Mutating a minibinder against an ArsR family regulator

The target is a transcriptional regulator of the ArsR family. Its binding site is mostly helical, with a hydrophobic stretch beside a polar, positively charged patch.

Target sequence: MQRVFEALSSSVRRKILAYLAHTELSAGEIAGRFAMSKPSISQHLAVLESAGLIAGEKRGQFVFYRQVEDSLLNTLNGFVQEACPVGRPLKRESAALAEDRRQAKPGTDEPQPG

Starting binder, 70 residues: SMSVKQLKKKAKKVVKKAIRADSLKEAVAYVAAFVKEAAKQDLSPDENDEVLDFFFISFGVPEEDLDDDD

Predicted structure:
């Protein structure tokens, strides 16, 4: 439980979670959206993964991250994301990305954010 | 509406309740209630982030340091 709360203690990690609300993303895609280095984003992703909030899946040479489906953690994430004014727009971007990817051919390519 | 300082004071009280909770589900309920209350305040985005950062950081603070001296 303390790892989950510690993971949520960073506004960057709360934003990453909101951006993953409706789609899976690589570290490169997340780094590009937040204008951060890939190593910095990877450190945040490691903290979130260690807390059980996200999971990575290797697809080709990239790892794609998604929110973990857990009813208790999903409830907490929902409240945290709604409490963050920037979180709601990021959730909308995530949904737009998911819709764009339904129209695109599935693959291991690293799609652009947006 | 509550100020950032007032929310931080309440945050310490809520963290103490969550730490003392009998189950994970009860602890999450305290956390969710505080987060909802903070979201209803008329805070700027930066103020909201400051309150949430403080709240979640407080779970790593020794309980004796969460006492409200004010």

Helix 2 of the binder lies along the target's F5, L72, L76, F79, V80 and A83. Helix 3 shares part of that surface and also meets the target's S9, S11 and R14. Every structure here is computed, and every effect on binding is read from those models rather than measured.

Suppose we introduce V31→A into helix 2 of the binder. What happens to its binding? It is predicted to improve. Valine rests against the target's F5 and L76, while alanine keeps only F5. However, the binder's K25 now reaches target L72, and its A27 reaches F5, so a smaller side chain may let the helix settle closer. This variant becomes the best design so far.

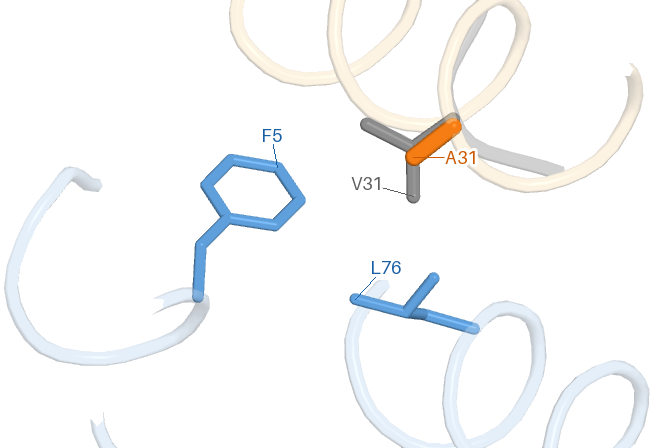
V31→A beside target F5 and L76, with the old side chain gray, the new one orange and the target's residues blue. Throughout, dashed lines are the polar contacts of just the one model drawn; the text follows the consensus of the predictions, so the two can differ.

Is the binder worse after F56→V, in helix 3, than the best design so far? Yes, it is predicted to bind far worse. The phenylalanine sits among the target's F5, L8, S9 and V80, and with valine the binder has no reliable placement. A short, branched side chain probably cannot fill the space the ring occupies.

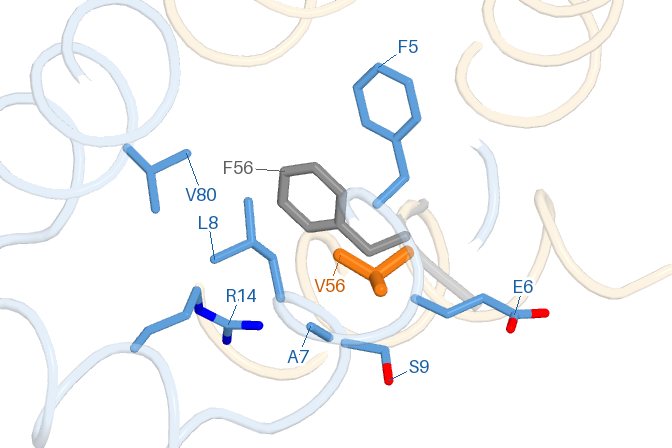
F56→V, laid onto the earlier design's pose, near target F5, L8, S9 and V80.

Does E64→A give the binder better affinity than the best design so far? No, the predicted affinity is about equal. Position 64 lies in a binder loop, where neither glutamate nor alanine keeps a lasting contact with the target. E64 stays.

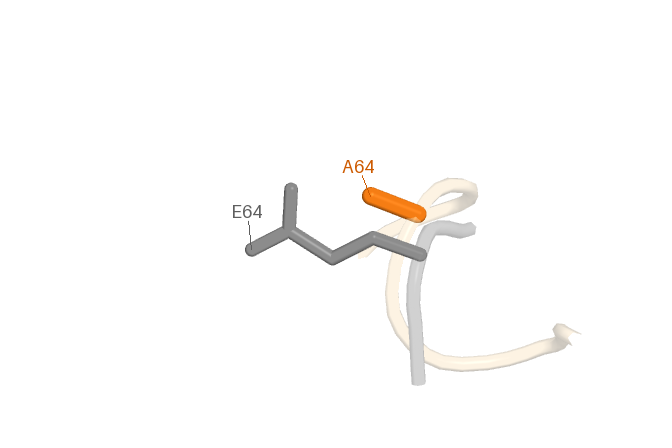
E64→A, with no target residue close enough to draw.

May I ask whether G60→R, in helix 3, is bad news for binding? No, the prediction is neither good nor bad. Glycine makes a backbone hydrogen bond to the target's E6, whereas arginine lies against E6 and forms a salt bridge with it. One interaction seems to replace another of similar worth, and we keep glycine.

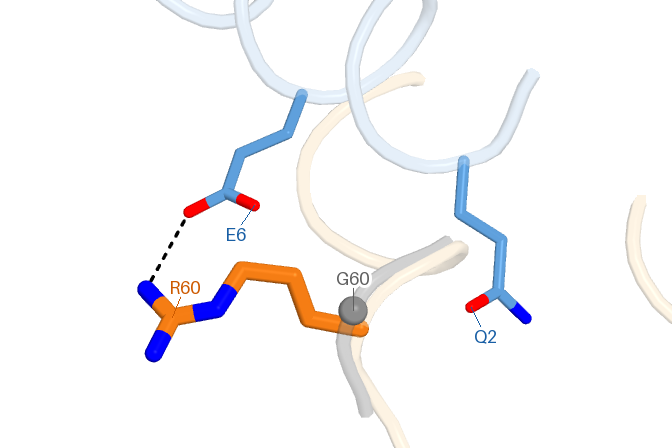
G60→R beside target Q2 and E6.

Suppose A27→Y goes into helix 2. What becomes of binding? It is expected to weaken. Tyrosine touches the same target residues as alanine, M1 and F5, while the binder's K25 loses target L72. The bulky ring finds no new partner and may hold the helix away from the surface, so alanine stays.

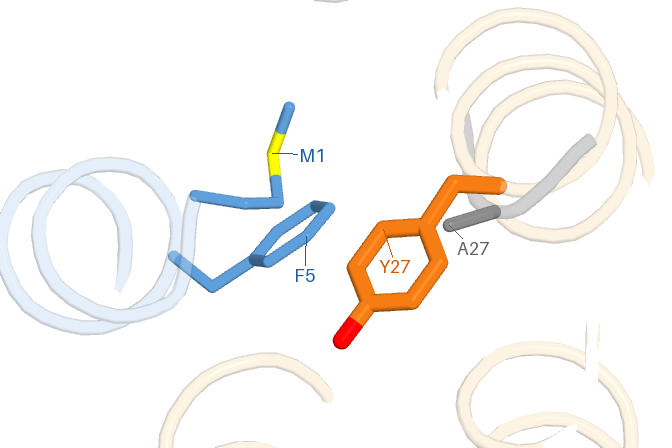
A27→Y beside target M1 and F5.

Does D53→K, in helix 3, make a worse binder than the best design so far? Yes, the computed binding is far worse. Aspartate forms a salt bridge with the target's R14 and a hydrogen bond to the backbone of its S11. The lysine variant cannot be placed with confidence. Reversing the charge likely sacrifices both interactions and sets one positive group against another.

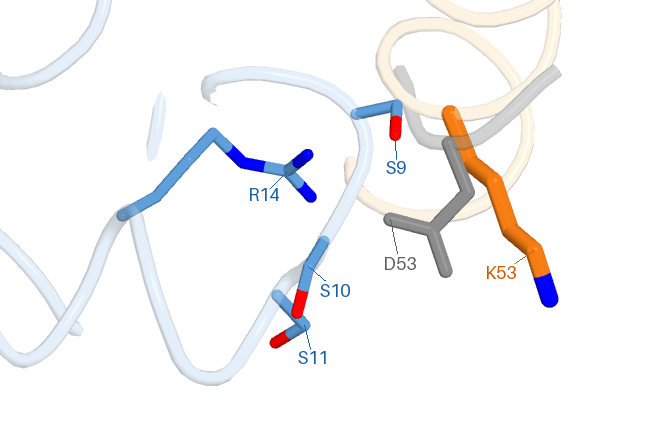
D53→K near target S9, S10, S11 and R14.

Does K25→I, in helix 2, raise affinity above that of the best design so far? No, modelled affinity is about the same. Either side chain leans on the target's L72, suggesting that lysine's hydrocarbon stem already does the job. Elsewhere, binder A31 gains target L76 while binder A27 loses target F5. We keep lysine.

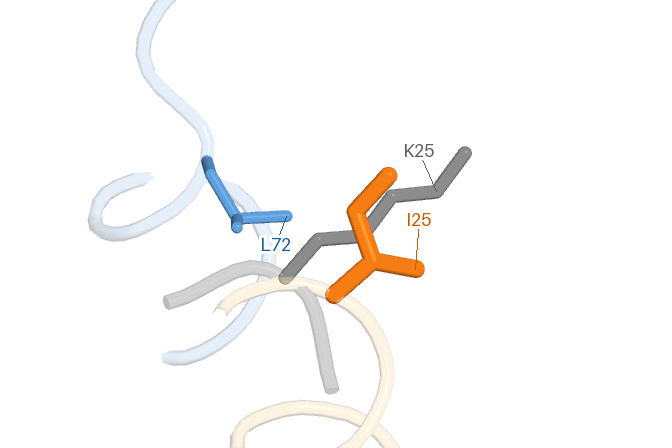
K25→I beside target L72.

Let me ask whether A31→Y, in helix 2, is bad news for binding. Yes, the prediction is that it is. Where alanine touches the target's F5, tyrosine hydrogen bonds to N77 and lies against V80. The binder's V35 and D49 also gain contacts, but its K25 loses target L72, and its A32 and K36 lose target F79. Bulk here seems to displace the helix, which fits alanine outranking valine too.

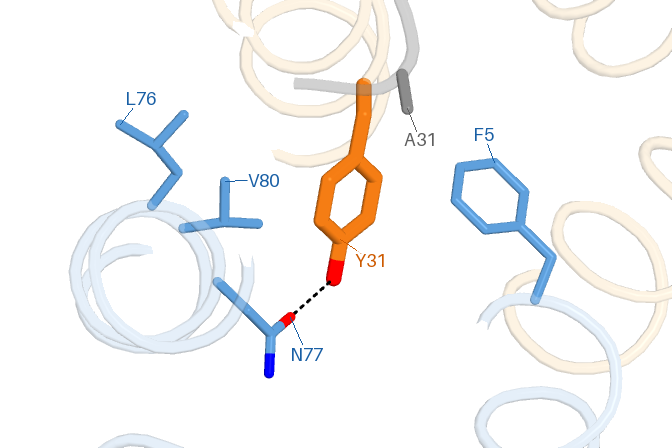
A31→Y among target F5, L76, N77 and V80.

Imagine F56→E in helix 3. What happens to binding? It is predicted to weaken greatly. In place of a ring nestled against the target's F5, L8, S9 and V80, we have a charged side chain and no trustworthy model of the complex. Burying a carboxylate among mostly hydrophobic neighbors is probably too costly, even with target R14 nearby.

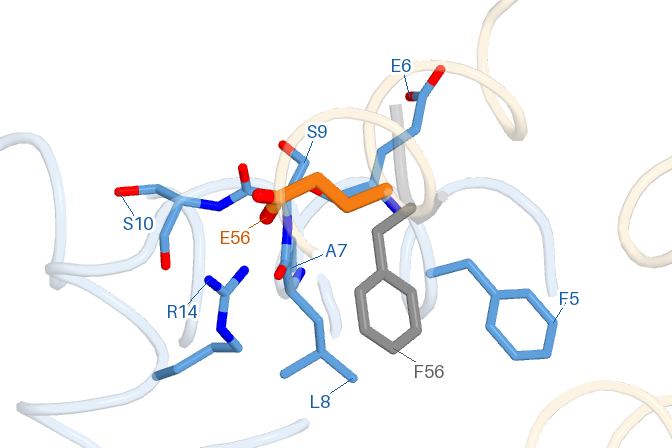
F56→E, laid onto the earlier design's pose, near target F5, L8, S9 and R14.

Is the binder worse after N48→L, in helix 3, than the best design so far? No, it is predicted to bind better. Asparagine rests on the target's P85, whereas leucine only grazes A83 and C84, so the local contacts do not explain the gain. Farther off, binder L24 and V28 gain target F5, and binder A31 gains L76, although binder L52 loses R14 and binder F59 loses its backbone hydrogen bond to Q2. Helix 2 may be better seated. We carry L48 forward with A31.

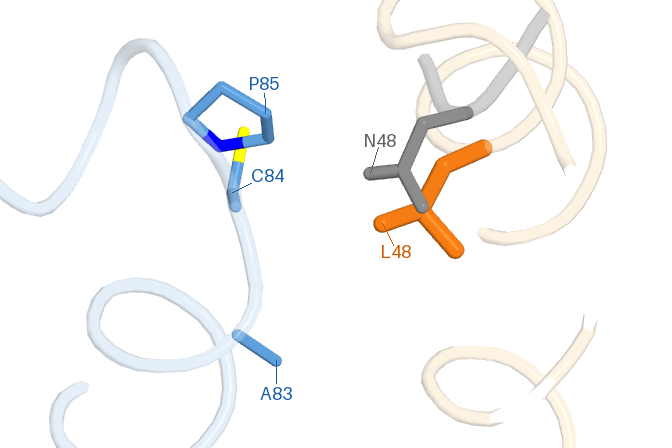
N48→L beside target A83, C84 and P85.

Does F56→K give better affinity than the best design so far? No, the predicted affinity is far poorer. In this design the ring contacts the target's F5, L8, S9, L76 and V80, and with lysine no dependable binding arrangement emerges. Valine, glutamate and lysine together suggest that this spot needs both size and hydrophobicity.

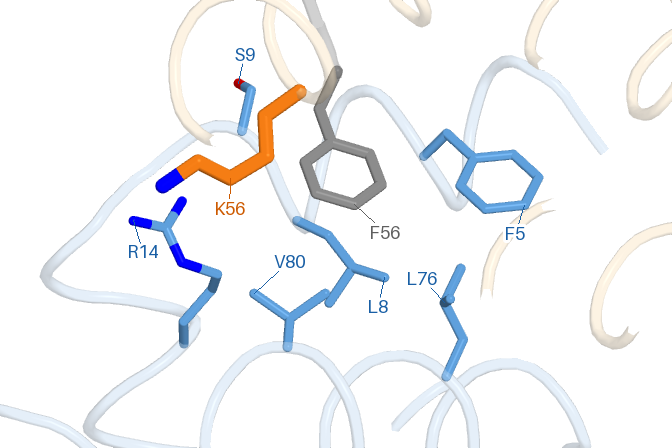
F56→K among target F5, L8, S9, R14, L76 and V80.

Would you say that L48→R, in helix 3, is bad news for binding? No, it is predicted to be neither good nor bad. Leucine brushes the target's A83 and C84, arginine brushes A83 and P85, and binder L52 regains target R14. This lightly engaged position apparently tolerates a long, charged side chain. Leucine stays.

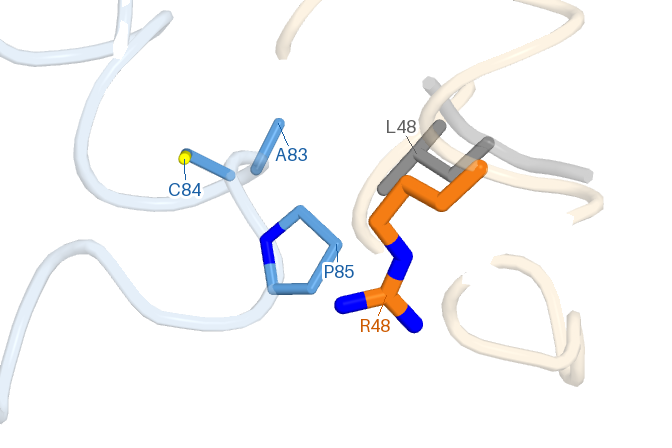
L48→R beside target A83, C84 and P85.

Suppose we put D49→N into helix 3. How does binding respond? It is expected to fall sharply. Aspartate touches the target's S11 and holds R14 through a backbone hydrogen bond and a salt bridge; asparagine offers only a hydrogen bond to R14. Binder D53 also loses its bond to target S11, and binder L24 and V28 lose target F5, despite new contacts from binder L48 and F59. Since the two side chains are so alike in shape, the missing charge is the likely cause.

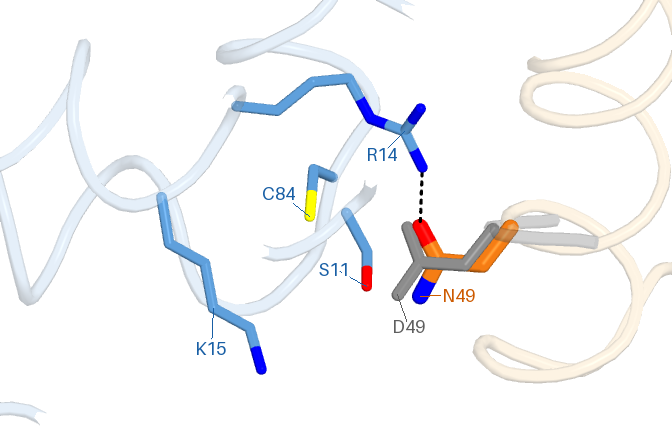
D49→N near target S11, R14, K15 and C84.

Does F59→Y, in helix 3, leave the binder worse than the best design so far? Yes, its modelled binding is far worse. Phenylalanine lies against the target's Q2 and F5. Tyrosine keeps F5 and makes a backbone hydrogen bond to Q2, but the binder's L24, A27 and V28 all lose target F5. The added hydroxyl may disturb the way both helices close around that ring.

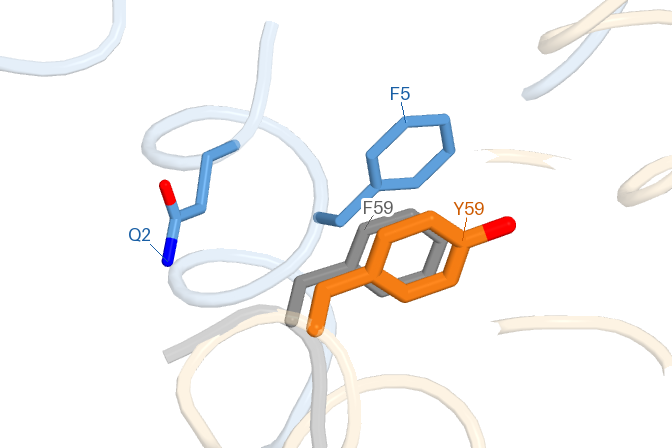
F59→Y beside target Q2 and F5.

Does F59→V, at the same position, offer better affinity than the best design so far? No, the computed affinity is poorer. Valine retains the target's Q2 and F5 and adds M1, yet binder L24 and A27 lose F5, and binder V28 lets go of target L72. Both replacements cost helix 2 contacts, so phenylalanine's shape probably supports packing beyond its own.

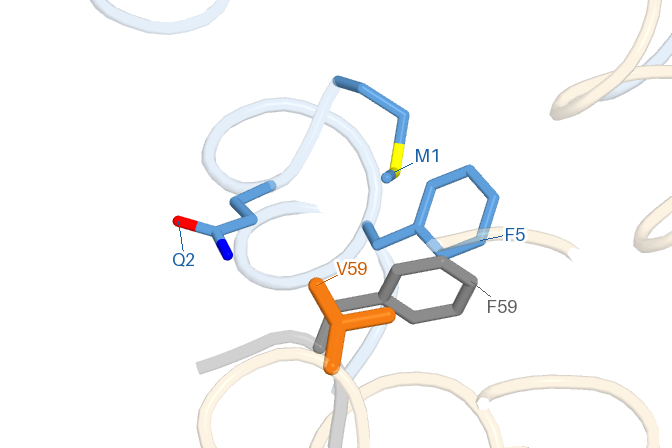
F59→V beside target M1, Q2 and F5.

May I ask whether A27→G, in helix 2, is bad news for binding? Yes, the prediction is very bad news. Alanine's methyl group sits on the target's F5, while glycine scarcely reaches M1 or F5. Binder A31 trades target L76 for F5, binder L24 loses F5, and binder F59 loses Q2. Glycine removes packing surface and may also loosen the helix. With tyrosine faring poorly too, alanine appears well sized for the gap.

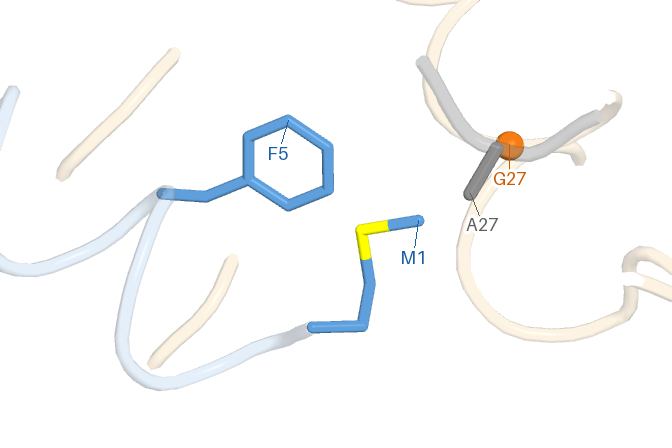
A27→G beside target M1 and F5.

Suppose L48→F is introduced into helix 3. What happens to binding? It is predicted to improve. Leucine only skims the target's A83 and C84, whereas phenylalanine settles against C84. Along the same helix, D49 gains a salt bridge with target K15, L52 meets target V80, and F56 meets target R14. The larger ring plausibly spans a gap and helps seat the helix. This variant becomes the best design so far.

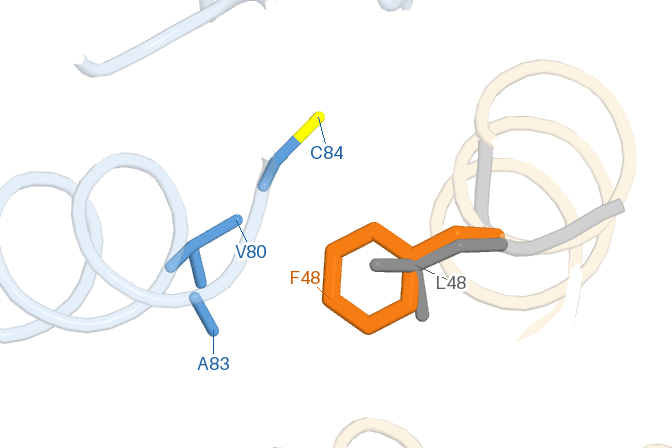
L48→F beside target V80, A83 and C84.

Is the binder worse after D22→K than the best design so far? No, it is expected to bind about the same. Neither side chain at this binder loop position stays in touch with the target, which likely explains why a charge reversal matters so little here and so much at 53. D22 stays.

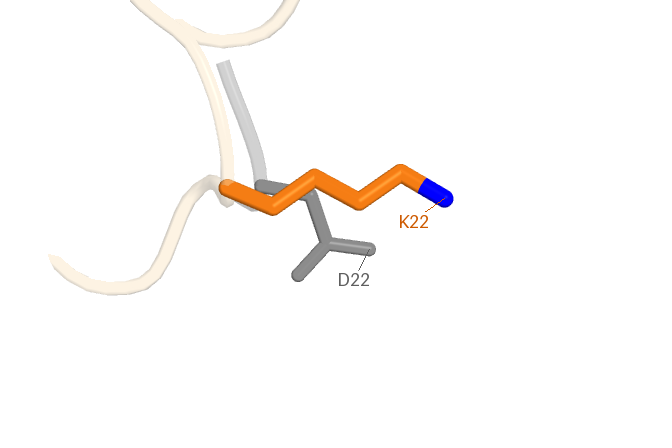
D22→K, with no target residue close enough to draw.

The best design overall carries V31→A and N48→F, the latter by way of leucine. It is predicted to bind far better than the start, and its interface is modelled with confidence.

Final sequence: SMSVKQLKKKAKKVVKKAIRADSLKEAVAYAAAFVKEAAKQDLSPDEFDEVLDFFFISFGVPEEDLDDDD

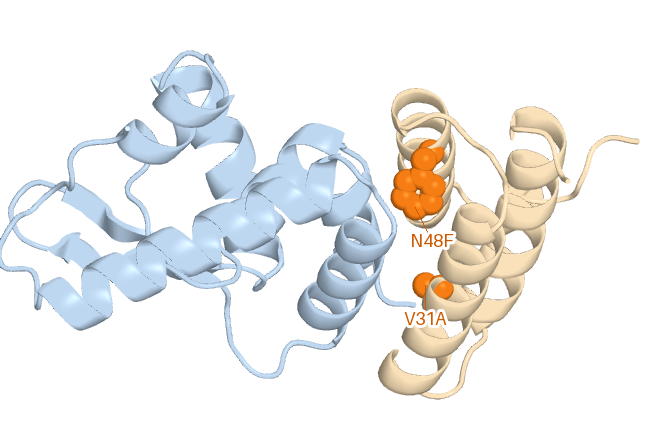
The final complex, with the target pale blue, the binder pale orange and the side chains that differ from the start as orange spheres.

So what does this target want from a binder? On helix 3, the predictions favor phenylalanine at 56, set among the target's F5, L8, S9 and L76, and another at 59 against F5. They favor negative charge at binder positions 49 and 53, facing the target's S11, R14 and K15. At binder position 48, a large aromatic side chain that reaches target C84 does best of those tried.

On helix 2, the predictions favor alanine at 27 and 31, with the binder's L24, V28 and V35 covering the hydrophobic stretch. Binder positions 25 and 60, and loop positions 22 and 64, accept the mutations tried with little predicted effect. What the models warn against is bulk at 27 or 31, glycine at 27, a small or charged residue at 56, tyrosine or valine at 59, and giving up the negative charge at 49 or 53.